Client: My target is an antibiotic biosynthesis monooxygenase, with this sequence: MVKKAIWVMLKAKPGKEAEVEAFLSQGGAMANEEPLTVNWYGVKIAPGMYGVFDTFADEEGRDAHLNGEIAKALMASAPDLFSNEIKIEKMEVLASK

The starting nanobody is: QVQLVESGGGMVQPGGSLRLSCAASGFALREVYNSWVRRAPGKGPEWVSTIEPGGGSTSYADSVKGRFTISRDNAKNTLYLQMNSLKPEDTALYYCATLLERKGRITLHWGQGTQVTVSS

The two are predicted to dock like this:
């Protein structure tokens, strides 16, 4: 049962769209190695605009994800890939199926 | 208002040492996770090391374990990376990055970087 979530909006720098999509595919693969990350979705919203939505059972799982390998990869890659200010929104899951 | 400014890079021979600094303003380093990241020409960016808030537990990429030490001076609000036994493959632009949490929102910040060149 998921109770906590994260949302991150990611806007690709012009010409970096393919690299951002590859980054998100790698993020999905890395999420499989995170036992406390329940769902992880890398999504395309529009050309050049992306997001990540992840869910967790509790705060402990969310904190573990924020200190994990995907977060490290984001910190390393963000200056090269994204044009927006990166904001990670902590959320509570009100309903799920 | 949040700023991270790296310094201490330079040219050094293989086997040499350098100490990088990252001066922070607009927030307290002791309250957040602080990381060093590097980007080498022709390679993707690589996470190097992180120091945790408070007690300062540390972690390192396998490629630098035993050679690099991350530390923080809370009084000077400055993050350090001591780099020993440097190799040519450590040549990169090094920058510090942080995830700053305020009111449940986390923002990512990084500096402009400082160049480290390891060559004979």
């Amino acid at each position: 049962m998921v109770k906590k979530a994260i949302w991150v909006m990611l806007k690709a720098k012009p010409g970096k769209e393919a690299e951002v999509e590859a980054f998100l595919s790698q993020g999905g693969a890395m999420a499989n190695e995170e036992p406390l990350t329940v769902n992880w979705y890398g999504v395309k919203i529009a050309p050049g605009m992306y997001g990540v939505f992840d869910t967790f059972a509790d705060e402990e799982g969310r904190d573990a994800h924020l200190n994990g390998e995907i977060a490290k990869a984001l910190m390393a890659s963000a200056p090269d890939l994204f044009s927006n200010e990166i904001k990670i929104e902590k959320m509570e899951v009100l309903a799920s199926k | 208002q949040v700023q991270l400014v790296e310094s201490g890079g330079g040219m050094v021979q293989p086997g040499g040492s350098l100490r990088l600094s990252c001066a922070a303003s607009g927030f307290a380093l002791r309250e957040v996770y602080n990381s060093w990241v590097r980007r080498a020409p022709g390679k993707g960016p690589e996470w190097v090391s992180t120091i945790e808030p408070g007690g300062g537990s540390t972690s390192y990429a396998d490629s630098v374990k035993g050679r690099f030490t991350i530390s923080r001076d809370n009084a000077k609000n400055t993050l350090y990376l001591q780099m020993n036994s440097l190799k040519p493959e450590d040549t990169a632009l090094y920058y510090c990055a942080t995830l700053l949490e305020r009111k449940g929102r986390i923002t990512l910040h990084w500096g402009q970087g400082t160049q480290v060149t390891v060559s004979s």

How does it sit on the target?

Consultant: The structures and binding effects are all predictions, not measurements, and may be mistaken. Numbering runs sequentially along each chain, without an antibody scheme.

The binder's CDR3 lies along a target strand, where I106 and L108 form backbone hydrogen bonds with target I88 and I86. Binder E101 and R105 make salt bridges to target K90 and E89. Binder Y33 and S35 in CDR1, with framework V37, P45, W47 and W110, cover a helical surface from target N67 to P79, and framework R39 pairs with target D80.

Client: Taking that as the parent sequence, what does S57G do?

Consultant: It is predicted to be neutral. Neither serine nor glycine at this CDR2 position holds a steady contact with the target, and the parent sequence stays as it is.

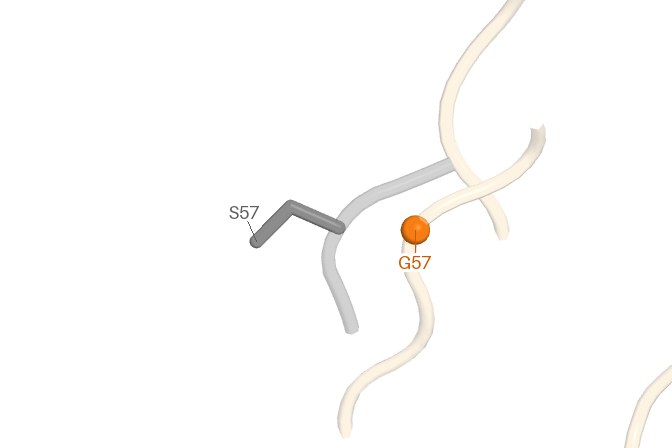
S57G, with the old side chain gray and the new one orange; target residues, blue in close-ups, are too distant to appear here. The close-ups each come from a single predicted structure, whose polar contacts are dashed; the text goes by what most predictions agree on, which may be fewer bonds.

Client: What about R105E in CDR3?

Consultant: The modelled interaction is about as strong as before. Arginine forms a salt bridge with target E89 but sits near the positive K87. Glutamate reverses this, pairing with K87 and sitting near the negative E89. Either charge seems to bring both an attraction and a repulsion. R105 stays.

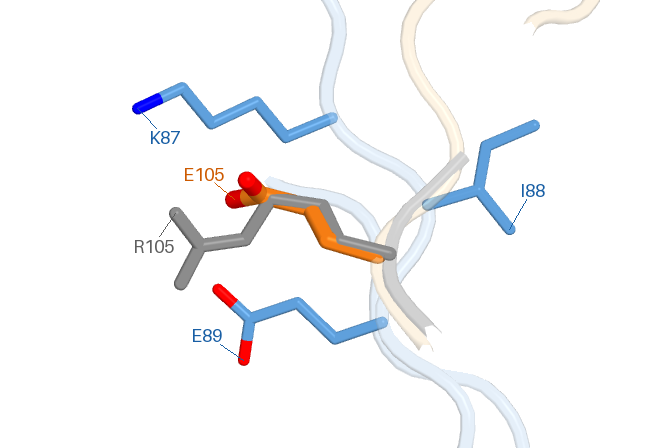
R105E beside target K87, I88 and E89.

Client: And L99I with G104V?

Consultant: This variant is predicted to bind more weakly and is dropped. Both CDR3 positions go from glancing to closer contact: I99 meets target M75, and V104 rests against target K90 with a backbone hydrogen bond. Binder W47 loses target K72, but H109 and W110 gain contacts, so the interface offers no clear explanation.

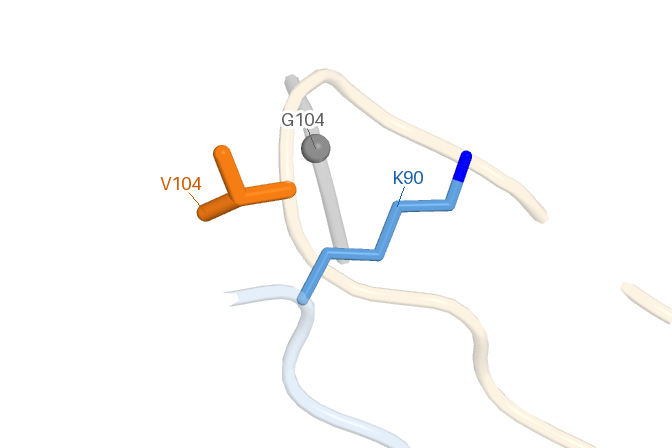
G104V beside target K90.

Client: How do V32A and R105T fare together?

Consultant: They are predicted to improve binding, and both enter the parent sequence. Position 32 in CDR1 has no steady target contact either way. T105 still lies against target K87 and E89, with a hydrogen bond to E89 replacing the salt bridge, while binder I106 loses target K90. A neutral polar group may suit a spot between opposite charges, though neither change is isolated.

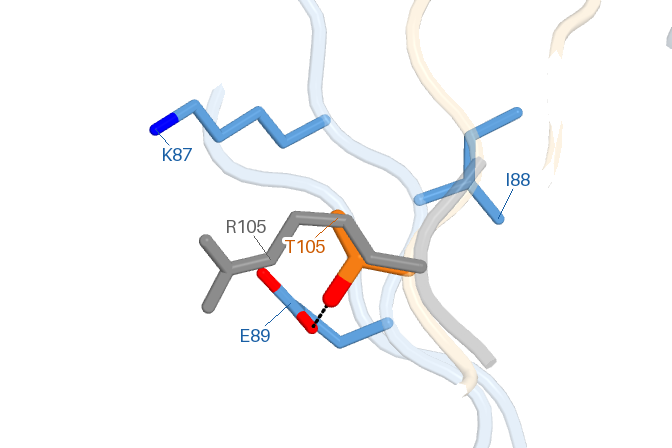
R105T beside target K87, I88 and E89.

Client: What does E52K do in CDR2?

Consultant: Predicted binding is essentially unchanged, so it is not kept. Glutamate and lysine each only graze target N67.

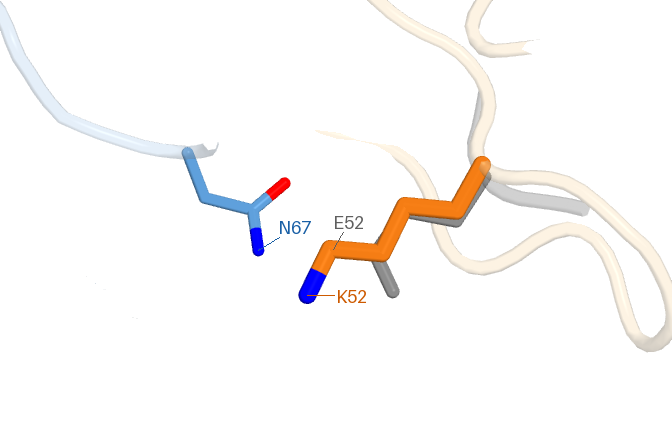
E52K near target N67.

Client: And I106R, along the strand?

Consultant: The modelled interaction gets stronger, and R106 joins the parent sequence. It keeps the contact with target L66 and the backbone bond to I88, but gives up packing against I88 and approaches the positive K90. Elsewhere, binder V37 and A97 gain target M75 and T107 gains E85, while Y33 and T105 lose their hydrogen bonds to the target. The local chemistry looks unhelpful, so the benefit may come from a shift in how the binder sits.

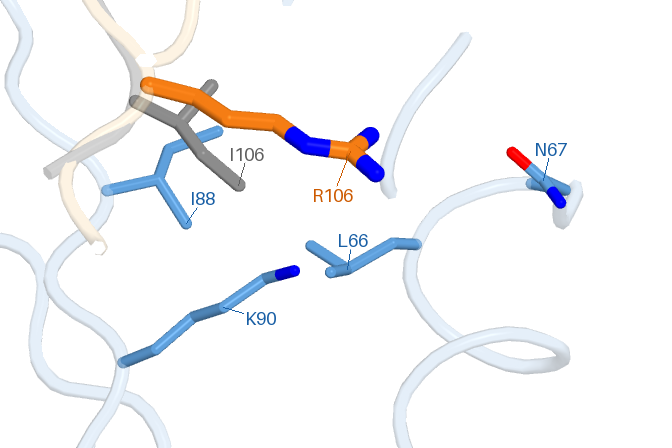
I106R among target L66, N67, I88 and K90.

Client: What happens with Y33E in CDR1?

Consultant: It is predicted to be neutral and is not carried forward. In this parent sequence the tyrosine only skims target N67, and glutamate is similarly loose against N67 and M75. Binder W110 gains target I86, with no evident benefit.

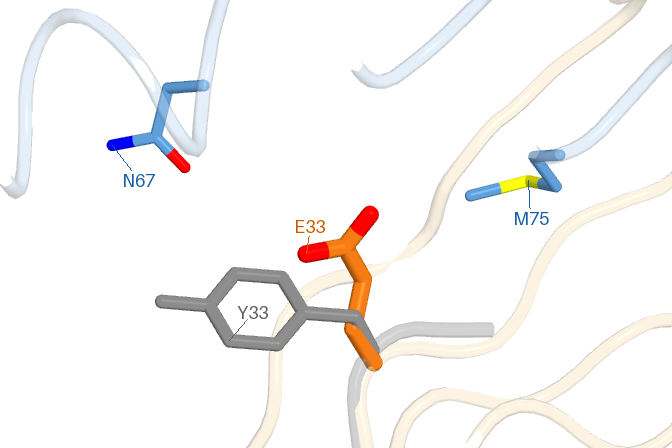
Y33E near target N67 and M75.

Client: What if Y33E and E52K are combined?

Consultant: Together they are predicted to boost binding, and both are kept. E33 remains at the fringe, but K52 hydrogen bonds to target N67, where E52 has no steady contact. Binder R106 loses both its contact with target L66 and its proximity to K90. Each change is neutral alone, although E52K alone is in an earlier background. One inference is that E33 helps position the oppositely charged lysine.

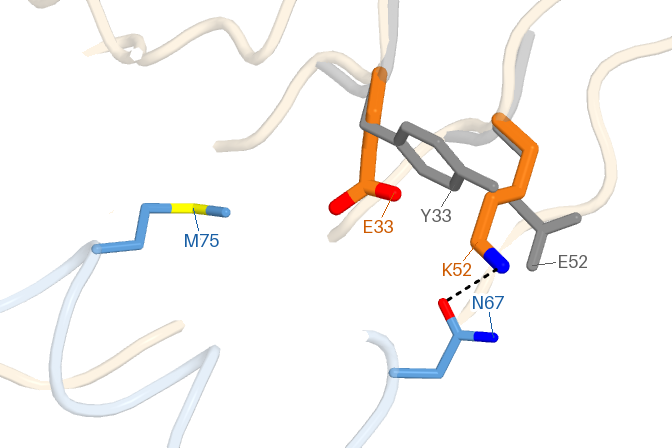
Y33E and E52K with target N67 and M75.

Client: How about T107V, L108I and H109Y?

Consultant: That variant is predicted to bind far more weakly and is set aside. Locally, contacts grow: V107 adds target K87, I108 adds L74, and Y109 settles against E85. However, binder S35 and V37 lose target M75, and W47 loses K72. The altered CDR3 may fit at the expense of the helical surface, but no single change can be blamed.

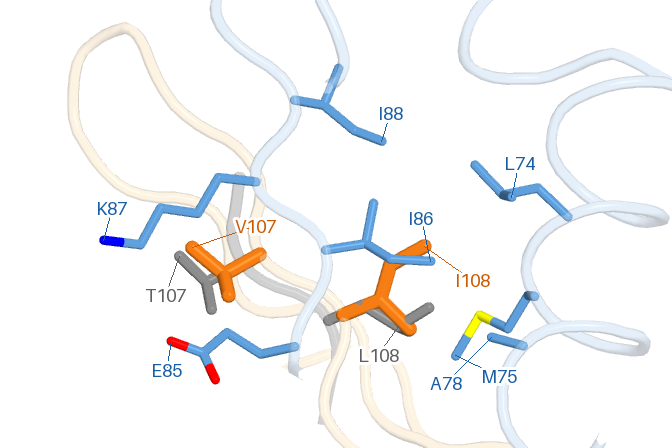
L108I and T107V with target L74, M75, E85, I86 and K87.

Client: What does A32T do?

Consultant: It is predicted to impair binding severely, so A32 stays. Neither residue has a steady target contact, and the loss of packing between binder E101 and target K90 hardly explains so large an effect. An indirect influence on loop shape is possible.

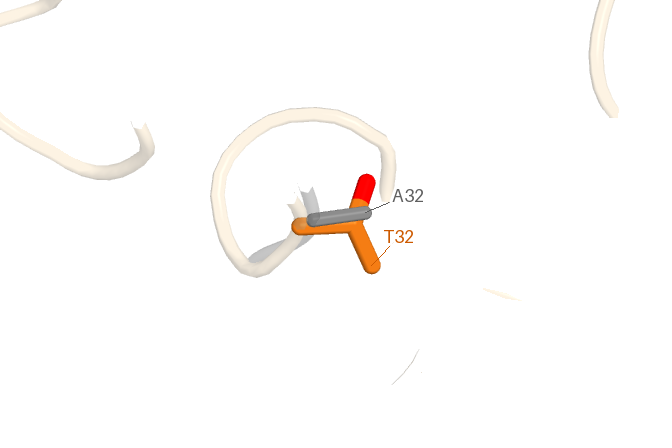
A32T, with no target residue near enough to draw.

Client: And T105L?

Consultant: The modelled interaction gets much weaker, and T105 is retained. Threonine touches target K87 here, while leucine reaches both K87 and E89. Its binder neighbors gain contacts too, but E101 no longer rests against target K90. A greasy side chain is probably a poor match for two charged residues, since it shields them from water and offers no hydrogen bond.

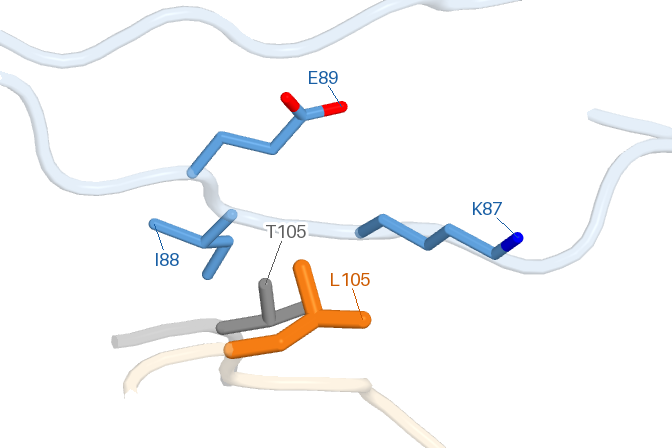
T105L beside target K87, I88 and E89.

Client: What about E33Y with R106Y?

Consultant: The pair is predicted to be strongly deleterious and is not kept. Y106 adds contacts with target L66, I88 and K90, and Y33 leans on N67. Meanwhile binder K52 loses its hydrogen bond to N67, V37 loses target M75, and P45 loses S77. This fits the idea that E33 supports K52, though the ring at 106 could also be responsible.

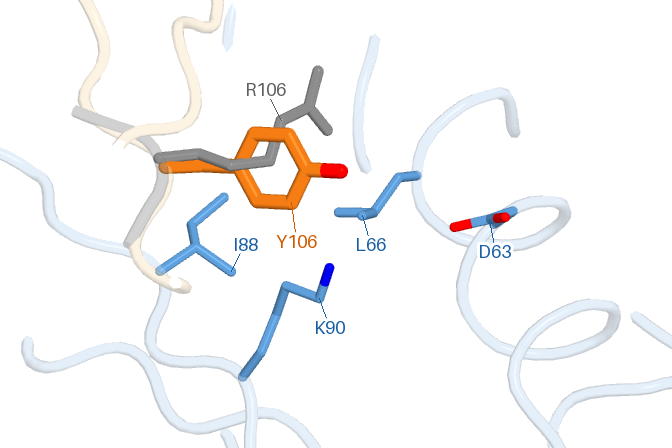
R106Y among target D63, L66, I88 and K90.

Client: How does the variant with G104E, R106W and L108I fare?

Consultant: It is predicted to bind much more weakly, leaving the parent sequence unchanged. All three positions keep their backbone bonds to the strand. W106 adds target L66, I88 and K90, and I108 adds L74. Yet binder S35 and V37 lose target M75 and W47 loses K72, as in the other variant containing L108I. That casts suspicion on isoleucine, which branches close to the backbone, without isolating it.

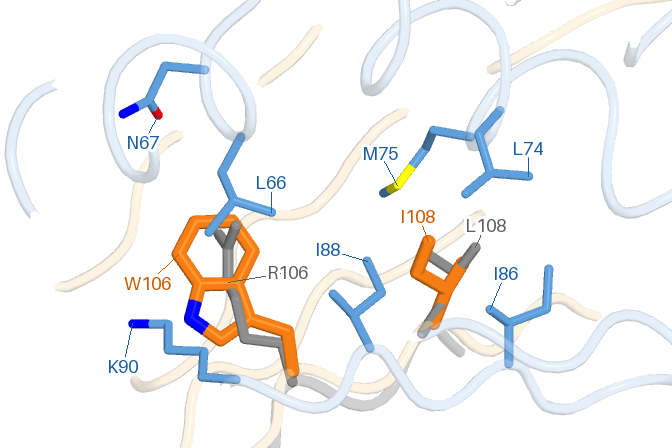
L108I and R106W with target L66, L74, M75, I86, I88 and K90.

Client: And T107V with L108P?

Consultant: These are predicted to diminish binding sharply, and neither is kept. V107 touches target E85 just as threonine does. Proline still meets target M75 and I86, but it has no amide hydrogen, and the backbone bond to I86 disappears. Binder S35, V37 and A97 also lose M75, although W110 picks it up. Disrupted strand pairing is a plausible cause.

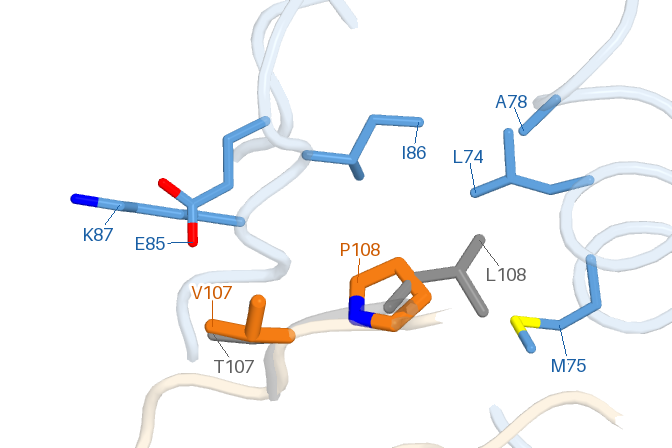
L108P and T107V with target M75, E85 and I86.

Client: What do S35I, E101R and R106S do?

Consultant: The modelled interaction gets far weaker, so the variant is dropped. I35 still touches target M75, and S106 keeps the backbone bond to I88. R101 trades the salt bridge with target K90 for hydrogen bonds to N67 and the L66 backbone. Losing that charge pair may be costly, but binder V37 and A97 also lose M75, and the three changes cannot be separated.

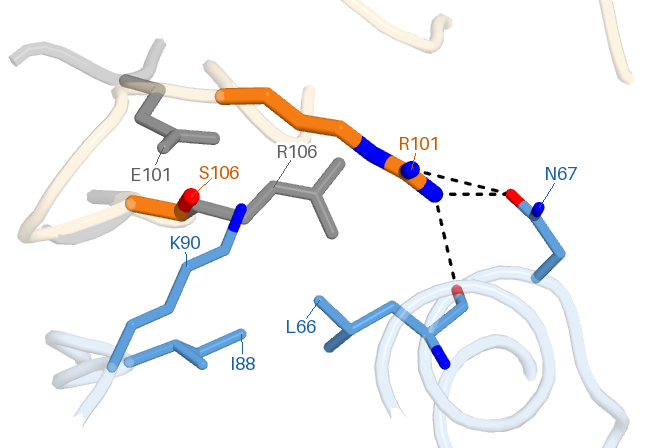
R106S and E101R with target L66, N67, I88 and K90.

Client: How about K103R, G104S and R106I?

Consultant: This variant is predicted to bind more tightly and becomes the parent sequence. Position 103 has no steady target contact either way, and S104 keeps the backbone bond to target K90. I106 adds nonpolar contact with target L66, I88 and K90, while binder H109 gains a hydrogen bond to target E85 and W110 reaches F82. Because I106R is favored in an earlier background, either the preference at 106 depends on context or the accompanying changes supply the gain.

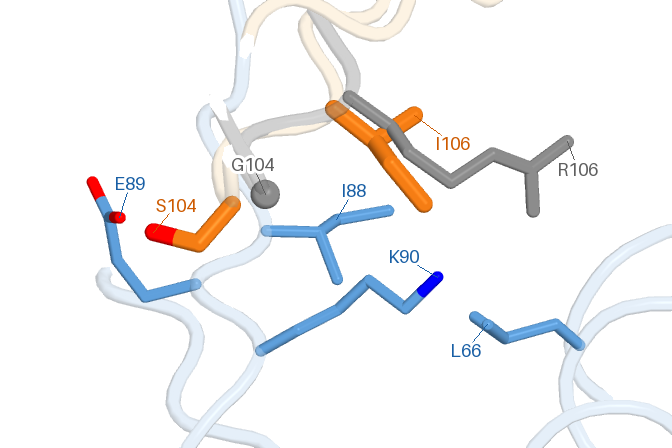
R106I and G104S with target L66, I88, E89 and K90.

Client: What happens with E33I and L108F?

Consultant: They are predicted to impair binding greatly and are not adopted. I33 lacks even glutamate's faint contacts. F108 keeps the backbone bond to target I86 and reaches A78, but binder S35 loses target M75, and V37 loses both M75 and A76. The larger ring may wedge the binder away from the helix, and removing E33 may contribute.

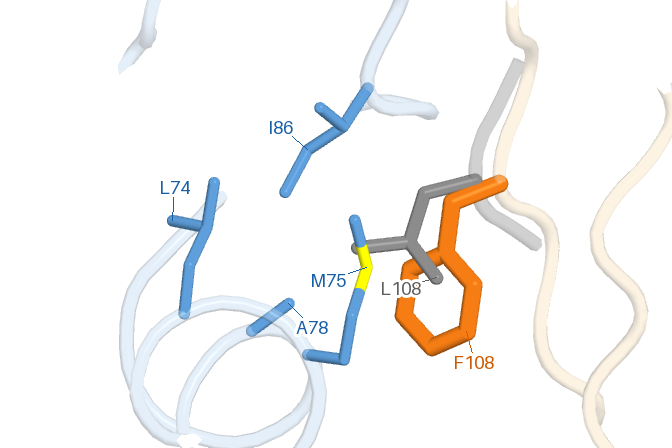
L108F among target L74, M75, A78 and I86.

Client: And S35Q with S104D?

Consultant: Much weaker binding is predicted, so both serines stay. Q35 still meets target M75, and D104 keeps the backbone bond to K90. Despite gains elsewhere, binder V37, I106 and H109 lose packing against target M75, I88 and E85, respectively. Crowding at 35 or an acid near target E89 could be responsible.

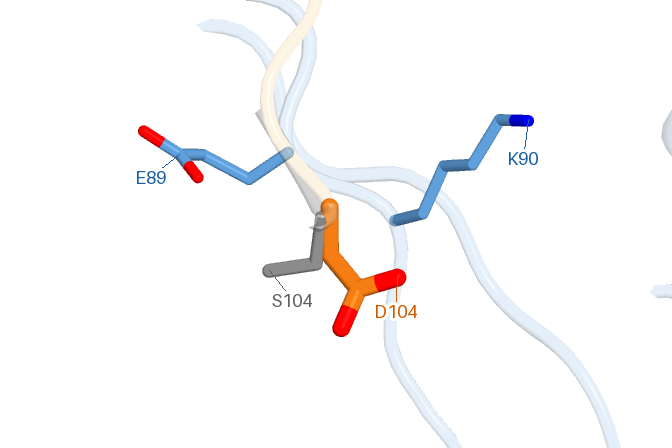
S104D beside target E89 and K90.

Client: What about E101K, S104N and T105K?

Consultant: The combination is predicted to be highly deleterious and is not kept. K101 loses the salt bridge to target K90 and finds no steady partner. N104 preserves the backbone bond, while K105 touches target E89 but loses the hydrogen bond to it and the contact with K87. Binder K52 also loses its bond to target N67. Added positive charge probably suits this lysine-bearing strand poorly.

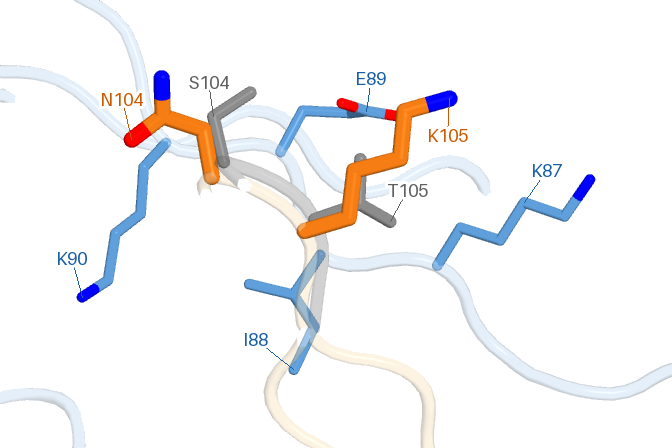
T105K and S104N with target K87, I88, E89 and K90.

Client: Which design ranks highest overall?

Consultant: The one carrying V32A, Y33E, E52K, K103R, G104S and R105T, with position 106 back at isoleucine. It is predicted to bind far more tightly than the start, and its interface is modelled with confidence.

Its sequence is: QVQLVESGGGMVQPGGSLRLSCAASGFALREAENSWVRRAPGKGPEWVSTIKPGGGSTSYADSVKGRFTISRDNAKNTLYLQMNSLKPEDTALYYCATLLERRSTITLHWGQGTQVTVSS

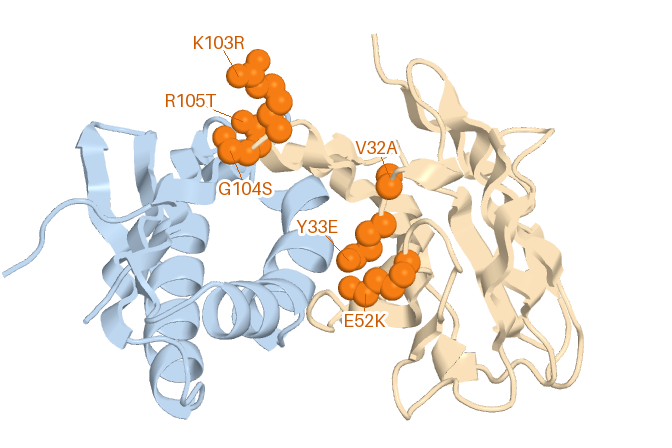
The whole final complex, with the target pale blue, the binder pale orange and the side chains that differ from the start as orange spheres.

Client: So what does this target want from a binder?

Consultant: The predictions favor holding the strand and the helical surface together. Binder positions 104, 106 and 108 pair through their backbones with target K90, I88 and I86. Along that stretch, the favored side chains are leucine at 108, a neutral polar threonine at 105, and isoleucine or arginine at 106 depending on context, with glutamate at 101 facing target K90.

On the helical side, they favor a small S35 and nonpolar V37 against target M75, and E33 together with K52, which bonds to target N67. Framework R39, W47 and W110 complete the modelled interface, and alanine is preferred to threonine at 32.

They disfavor leucine at 105. With less certainty, because these changes come in groups, they also disfavor replacing L108, a positive charge at 101, an acid at 104, an aromatic ring at 106 and extra bulk at 35. Added CDR3 contacts often accompany weaker predicted binding when the binder's hold around target M75 or K72 slips, so judge each change across the whole interface.